# Shaping a minibinder against the FKBP-type domain of trigger factor

The surface our binder covered was a patch of strands and loops, with hydrophobic side chains in the middle and several acidic ones around the rim. It belonged to the FKBP-type PPIase domain of trigger factor from Methylobacillus flagellatus.

Here is the target: GDKINISLIAYIDDQEVERTDENGLDLIIGEGGRFPAFESELSGNKAGSNKVFEIAYPEDHKPEQLAGKTVRYDVTFNTVEQAKLP

And here is the 69-residue starting binder: MNRRYSRKMKKARILIFLGIAGVSEYETERLMEAVDKMSDEEIEEVLEFVDEQNREAVERYIEERMAQQ

Co-folded model of the target and the binder:
């Protein structure tokens, strides 16, 4: 999938729980096994855009540390490189 | 950093990091089972690697502690 660099802040109950540093985080969309709802939010965004969304993890989510929690993600898409070849 | 996180929140931070870094659900579940058994001090060490965005160090540290459990 596409290769992106993002800046991300995650909140639970309005408390910041995770954020990227000033270099952002390099990801390849579709690689790994991220929770599908989270992964889908990363697709189809333009470089330079910002997106805020919430993921409500089901009560039976594994691993259980996020089960039943709603995480608010504030994501800026710093770069987007569309995949060319498999 | 002066933010105080509960043990549960610290573990959620590790889980969120692993998910955004692209660690598979299977590997994440395995690593988080080990994290549940770690001391508070060991969890703080993992979070230092999370703050550095060093996925490899996070995975390696947790796996090394699993071998001691």
């Amino acid at each position: 999938g596409d290769k992106i660099n993002i800046s991300l802040i995650a909140y639970i109950d309005d408390q910041e729980v995770e954020r990227t540093d000033e270099n952002g985080l390099d990801l390849i969309i579709g690689e790994g096994g991220r929770f599908p709802a989270f992964e889908s939010e990363l697709s189809g965004n333009k470089a330079g855009s910002n997106k805020v969304f919430e993921i409500a993890y089901p009560e039976d989510h594994k691993p259980e540390q996020l089960a039943g929690k709603t995480v608010r993600y504030d994501v800026t898409f710093n770069t987007v490189e569309q995949a060319k070849l498999p | 950093m002066n933010r105080r996180y509960s043990r549960k929140m610290k573990k959620a931070r590790i889980l969120i990091f692993l998910g955004i870094a692209g660690v598979s659900e299977y590997e994440t579940e395995r690593l988080m089972e080990a994290v549940d058994k770690m001391s508070d001090e060991e969890i703080e060490e993992v979070l230092e690697f999370v703050d550095e965005q060093n996925r490899e160090a996070v995975e390696r540290y947790i796996e090394e502690r699993m071998a001691q459990q």

Every structure and outcome we will discuss came from computer prediction, not from experiment.

At the start, the binder's first helix lay across the hydrophobic patch, its second reached the target loop around Q65, and a later loop met target T20 and D21. Each trial altered the best design so far, the parent, and was compared with it. Substitutions were carried forward only where I say so.

## Trial 1: A12N+R13E

We begin in the first helix, where A12 grazed target I12, Q65 and L66. R13 lay against target V17, hydrogen-bonded to its backbone and formed a salt bridge with E18. The pair was strongly disfavored by the calculation, and no reliable pose emerged. Facing E18 with another acid probably hurt, though N12 may have contributed.

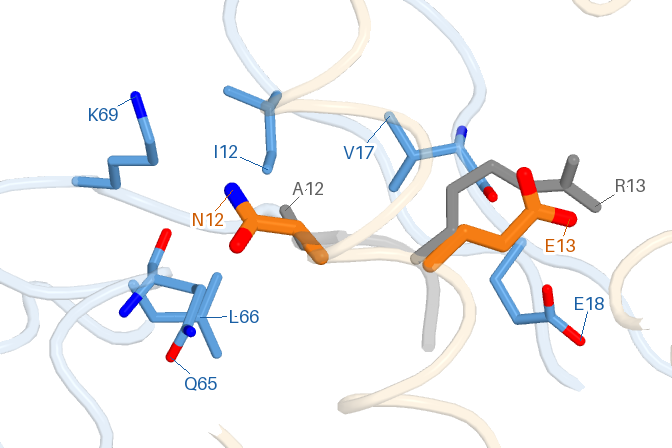
A12N+R13E overlaid on the parent's pose, with old side chains gray, new ones orange, and target residues including I12, V17, E18 and L66 blue. The close-ups each come from a single predicted structure, whose polar contacts are dashed; a bond that most other predictions lack is treated as absent in the text.

## Trial 2: M9F+I16M

In the same helix, M9 rested on target I12 and V17, while I16 nestled among target A10, I12, E18, L66 and V71. Predicted affinity was lower. The binder could not be placed with confidence, so poorly fitting side chains are only a guess at the cause.

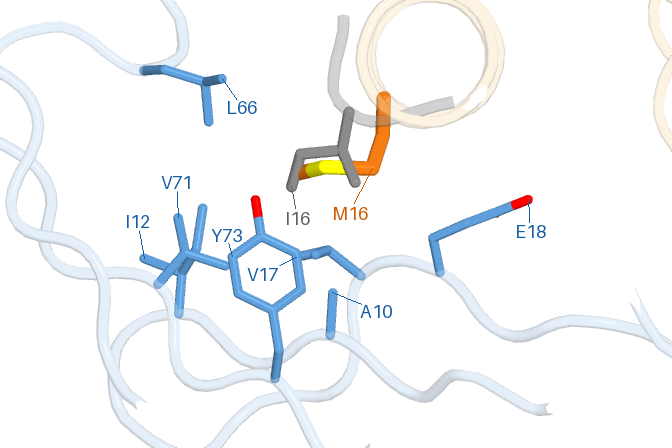
I16M among target A10, I12, L66 and V71.

## Trial 3: M32R

M32, in the second helix, leaned on target P63 and Q65. With arginine there, the modelled interaction became much weaker. No dependable pose remained; perhaps a charged group was a poor partner for the proline ring.

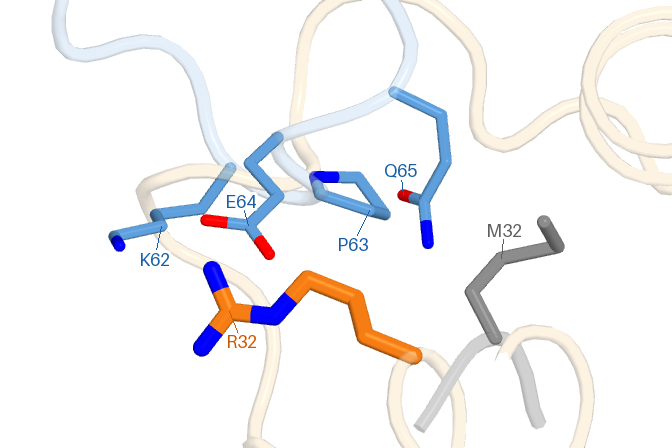
M32R overlaid on the parent's pose, beside target K62 through Q65.

## Trial 4: E25I+M32L

Also in the second helix, E25 skimmed target G33, F35 and P36, and it changed together with M32, the partner of target P63 and Q65. This variant was predicted to bind worse, and its pose was uncertain. Leucine may have lacked methionine's reach, but we cannot separate that from E25I.

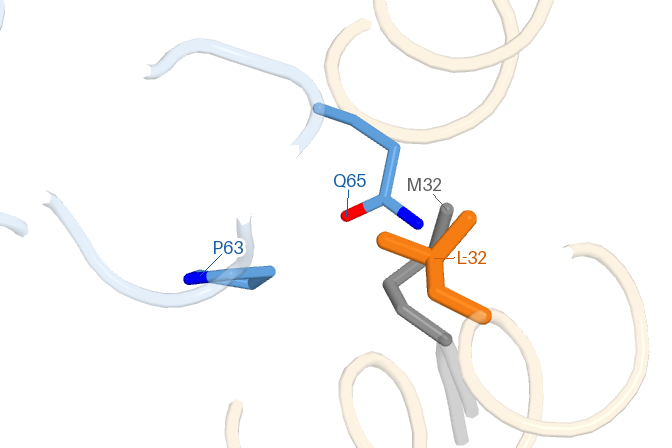
M32L beside target P63 and Q65.

## Trial 5: I20D+V23K

I20, in the first helix, contacted target L8, L25 and F38, and its backbone hydrogen-bonded to R34. V23, in the following loop, just brushed target G33. The calculation disfavored the pair and gave no trustworthy placement. Burying aspartate among hydrophobic groups is costly, which makes I20D a likely suspect without clearing V23K.

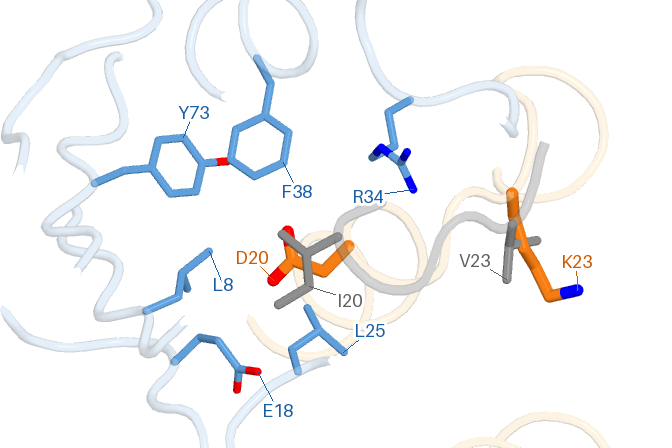
I20D+V23K with target L8, L25, R34 and F38.

## Trial 6: Q53S

Loop residue Q53 lay against target T20 and D21 and hydrogen-bonded to the backbones of D21 and G24. Predicted affinity was essentially unchanged, and the parent stayed. Serine kept only the bond to D21, suggesting that glutamine's other contacts added little.

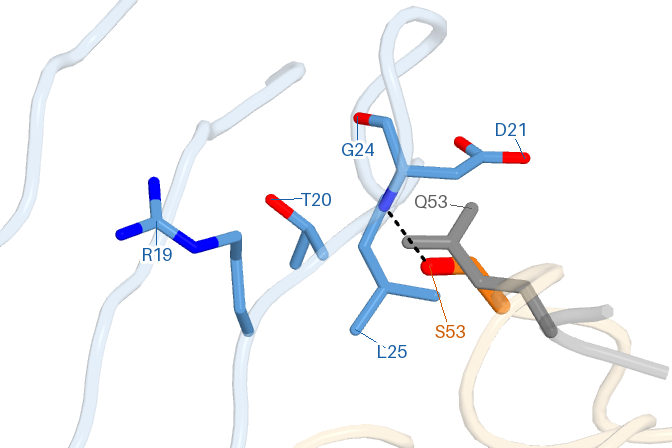
Q53S near target T20, D21 and G24.

## Trial 7: Y5L

In the binder's opening loop, Y5 sat on target Q15 and V17 and hydrogen-bonded to the backbone of E16. The modelled interaction got stronger, and Y5L was carried forward.

Leucine still met Q15 and V17, without the hydrogen bond. Elsewhere, binder L15 gained target F35, while binder M9 lost target V17 and binder I20 lost target L25. A compact hydrophobic side chain may simply have fitted this strand better.

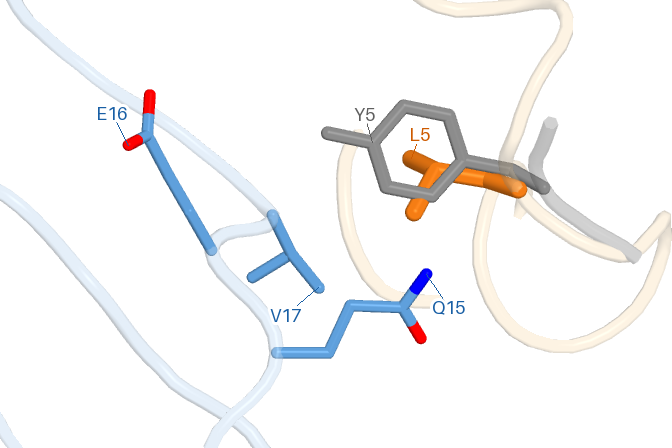
Y5L beside target Q15, E16 and V17.

## Trial 8: R4K+V50F

R4, in the opening loop, had only glancing contact with target Q15, as did V50, in the third helix, with target E18. Predicted affinity was far lower.

K4 found no lasting partner, and F50 still only grazed E18. Binder I20 gained target L27, and binder Q53 gained target L25 but lost its bond to the D21 backbone. These shifts do not readily explain so large a drop.

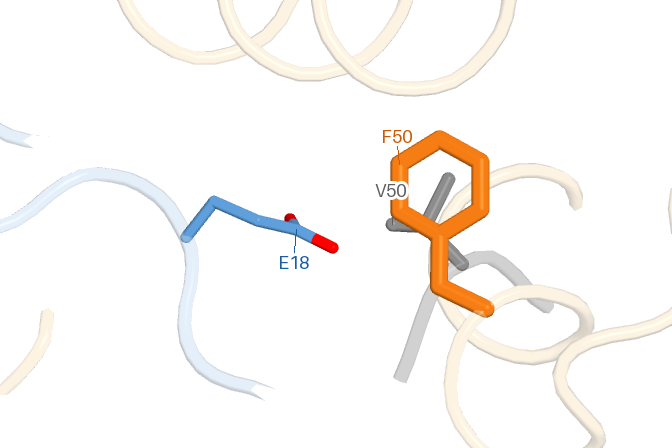
V50F near target E18.

## Trial 9: F17R

F17, in the first helix, scarcely reached target E18. The arginine variant was predicted to bind much worse.

Yet R17 pressed against E18 and formed a salt bridge with it. Meanwhile, binder D51 came close to that same acid, binder L15 lost target F35, and binder Q53 lost its bond to target D21. The new ion pair apparently could not repay the disturbance around it.

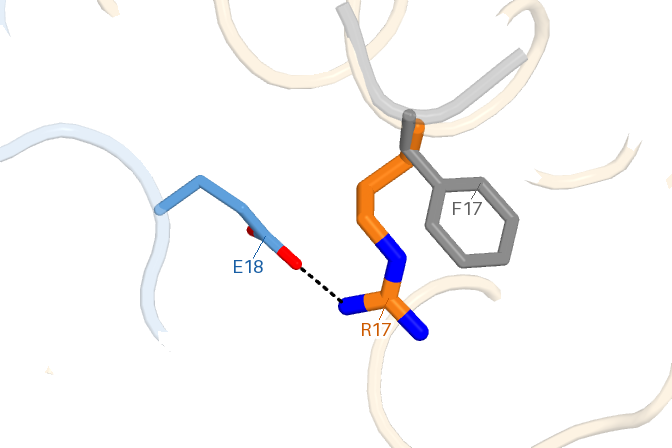
F17R near target E18.

## Trial 10: V50I

Back in the third helix, V50 sat at the fringe of target E18. Isoleucine was favored by the calculation and joined Y5L in the parent. Its contact with E18 remained marginal, so the contacts do not explain the gain. Better packing within the binder is one possibility.

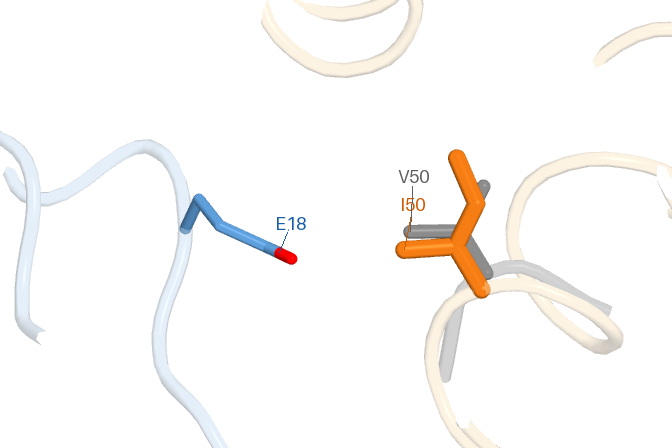
V50I near target E18.

## Trial 11: M9F

In this parent, M9 of the first helix rested on target I12. With phenylalanine, the modelled interaction was much weaker, and the pose became unreliable. The rigid ring probably fitted poorly where a flexible chain had lain, which may also have mattered in trial 2.

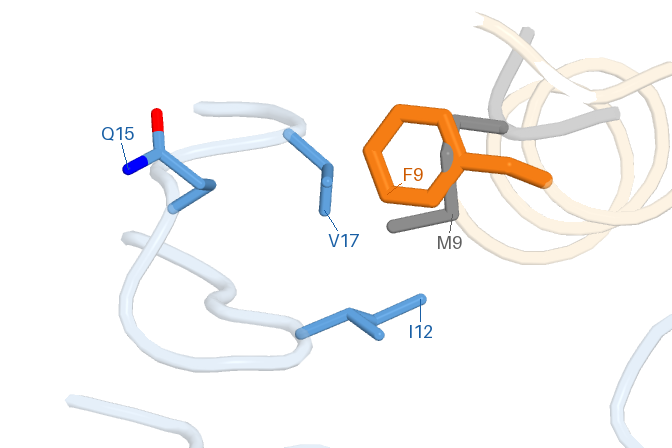
M9F with target I12, Q15 and V17.

## Trial 12: L5R

L5 held the opening loop against target Q15 and V17. Arginine left predicted affinity far lower. It made no persistent target contact, and binder L15 lost target F35, although binder I20 regained target L25. Tyrosine and leucine had both covered V17, so nonpolar contact there seemed important.

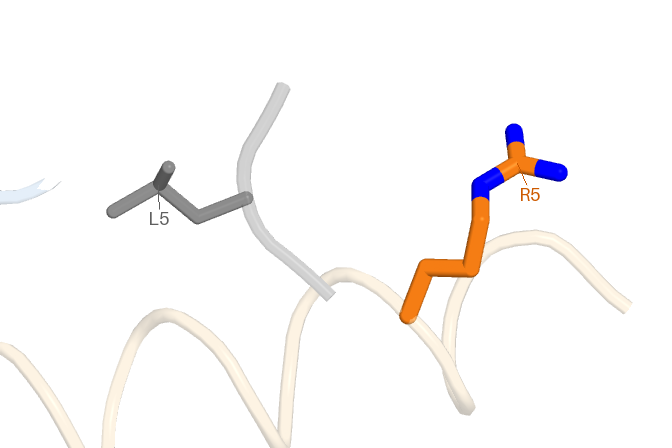
L5R with the parent overlaid on the new pose, and no target residue near enough to draw.

## Trial 13: D36E

D36, in the second helix, hydrogen-bonded to target Q65 but sat near a fellow acid, target E64. The calculation had no real preference, so aspartate stayed. Glutamate preserved both the bond and the like-charge pairing, which probably explains the tie.

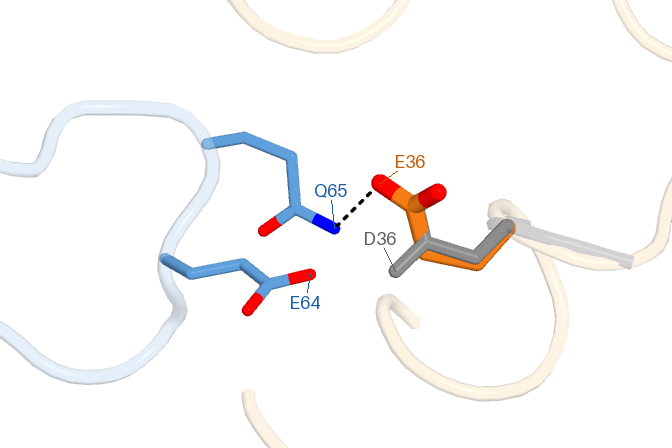
D36E beside target E64 and Q65.

## Trial 14: Q53E

Loop residue Q53 still touched target T20 and D21 and bonded to the backbones of D21 and G24. Glutamate was predicted to bind worse. It kept most of those contacts, but lost the G24 bond and put negative charge beside D21. Serine had lost that same bond harmlessly, so repulsion is the likelier cause.

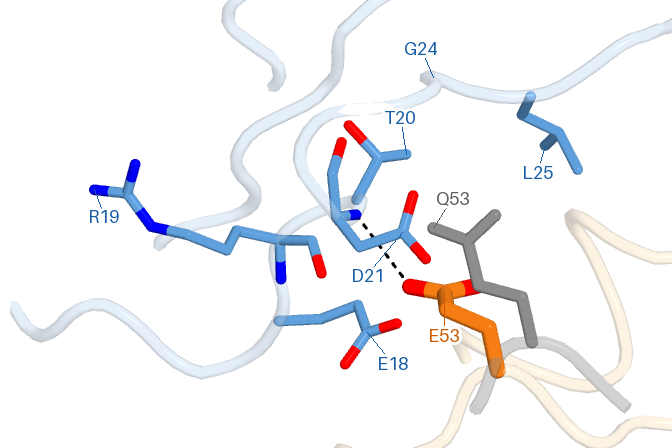
Q53E near target T20, D21 and G24.

## Trial 15: F17I

We return to F17 in the first helix and its faint contact with target E18. Isoleucine was heavily disfavored by the calculation.

I17 settled against E18, but binder Q53 lost target T20 and its bonds to the D21 and G24 backbones. Both replacements of F17 disturbed Q53, so the ring may have supported the binder's own shape.

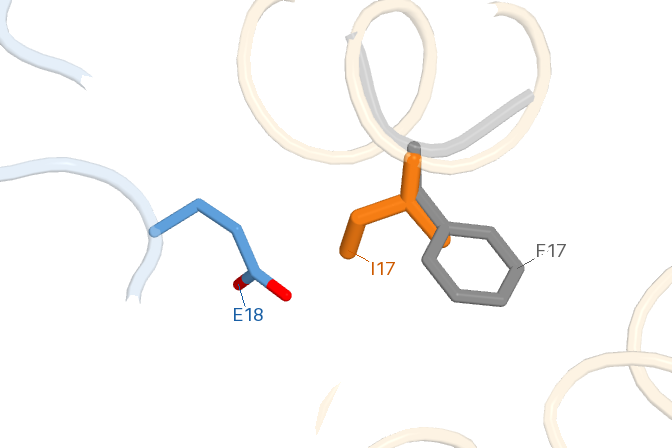
F17I near target E18.

## Trial 16: I20N

In this parent, I20 of the first helix met target L8, F38 and Y73, with its backbone bonded to R34. The modelled interaction got weaker. Asparagine retained F38 and Y73 but lost L8 and the hydrogen bond. As the aspartate variant had hinted, this pocket seemed to prefer a hydrophobic occupant.

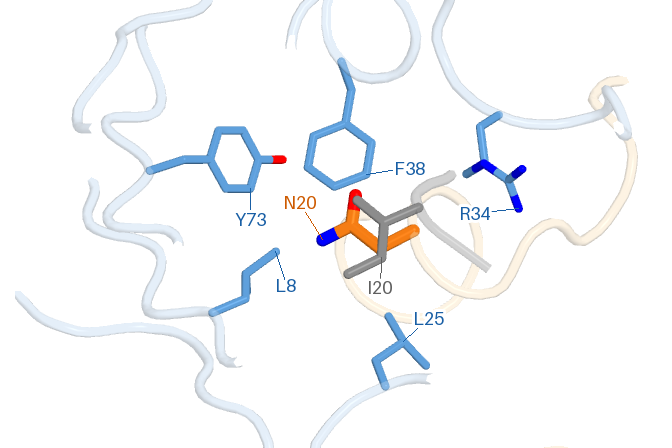
I20N among target L8, R34, F38 and Y73.

## Trial 17: I16F+G22Q

I16, in the first helix, was tucked against target A10, L66 and V71, while loop residue G22 skirted target G32, G33 and R34. Predicted affinity was much lower, with no convincing pose. The ring may have overfilled its site, or the loop may have needed glycine's flexibility.

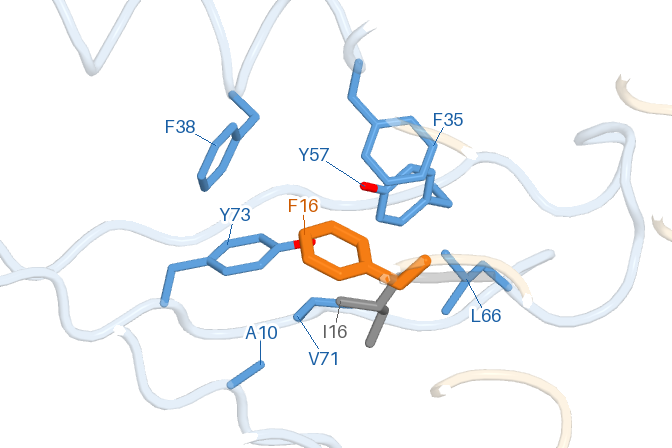
I16F overlaid on the parent's pose, among target A10, F35, L66, V71 and Y73.

## Trial 18: E25L+D36F

Along the second helix, E25 lightly touched target G33, and D36 bonded to target Q65 beside E64. This pair was predicted to bind far worse.

L25 of the binder had no stable partner, and F36 merely brushed Q65. Binder M32 lost Q65 and binder L15 lost target F35, although binder K11, I16 and I20 gained contacts. A looser hold by the second helix may have been responsible, but neither substitution was tested alone.

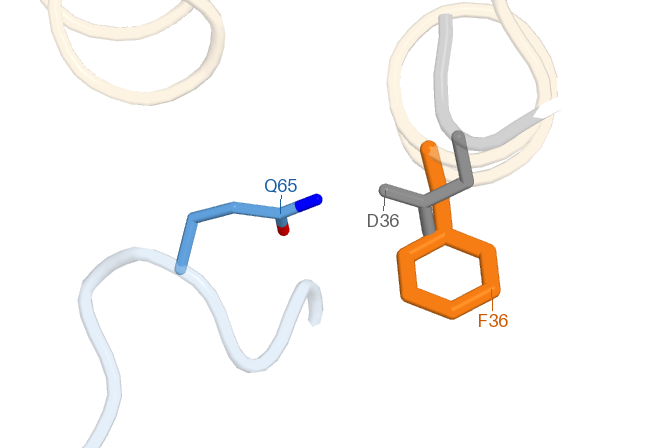
D36F near target Q65.

## Trial 19: D36K+Q53K

Both positions faced acids. D36, in the second helix, lay near target E64 while bonding to Q65, and loop residue Q53 lay on target T20 and D21, bonding to the D21 and G24 backbones. Predicted affinity was higher, and both substitutions were kept.

K36 rested against E64 and formed a salt bridge with it. K53 stayed on T20 and D21, formed a salt bridge with target E18 and hydrogen-bonded to the backbone of target R19. Binder I20 regained target L25, while binder L15 lost target F35. Complementary charge is the likely reason, though neither lysine can take the credit alone.

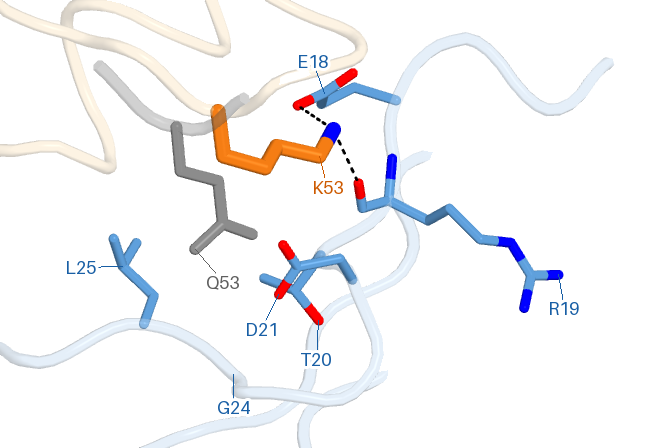
Q53K with target E18, R19, T20 and D21.

## Y5L+D36K+V50I+Q53K

That design was the best overall. It was predicted to bind far better than the starting binder, and its interface was modelled with confidence.

Here is its sequence: MNRRLSRKMKKARILIFLGIAGVSEYETERLMEAVKKMSDEEIEEVLEFIDEKNREAVERYIEERMAQQ

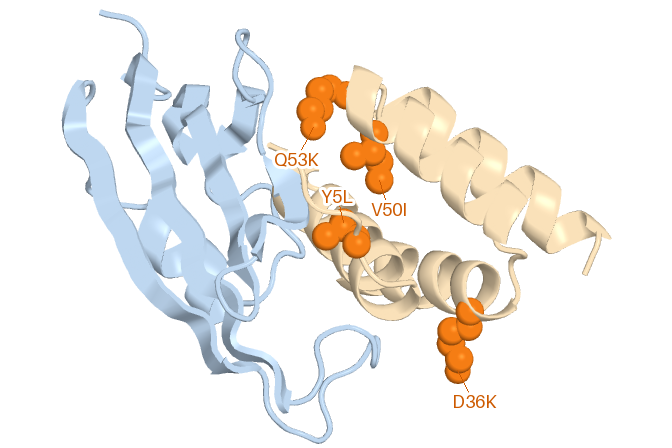
The whole final complex, with the target pale blue, the binder pale orange and the side chains of Y5L+D36K+V50I+Q53K as orange spheres.

## What this target wants

The predictions favored a hydrophobic center carried by the binder's first helix: M9 on target I12, L15 on target P63 and L66, I16 on target A10, L66 and V71, and I20 on target L8, L25 and F38. Leucine suited binder position 5 against target V17, and methionine suited position 32 against target P63. Variants with aromatic rings at 9 or 16, polar groups at 20, or arginine at 5 or 32 were disfavored.

Around the acidic rim, the predictions favored positive charge, with binder R13 and K53 reaching target E18 and binder K36 reaching target E64. They argued against an acid at 53, and probably at 13. A new salt bridge was not enough by itself, as F17R showed.

Finally, positions that hardly met the target still mattered. The predictions favored isoleucine at binder position 50 and keeping phenylalanine at 17, perhaps because both helped hold the binding face in shape.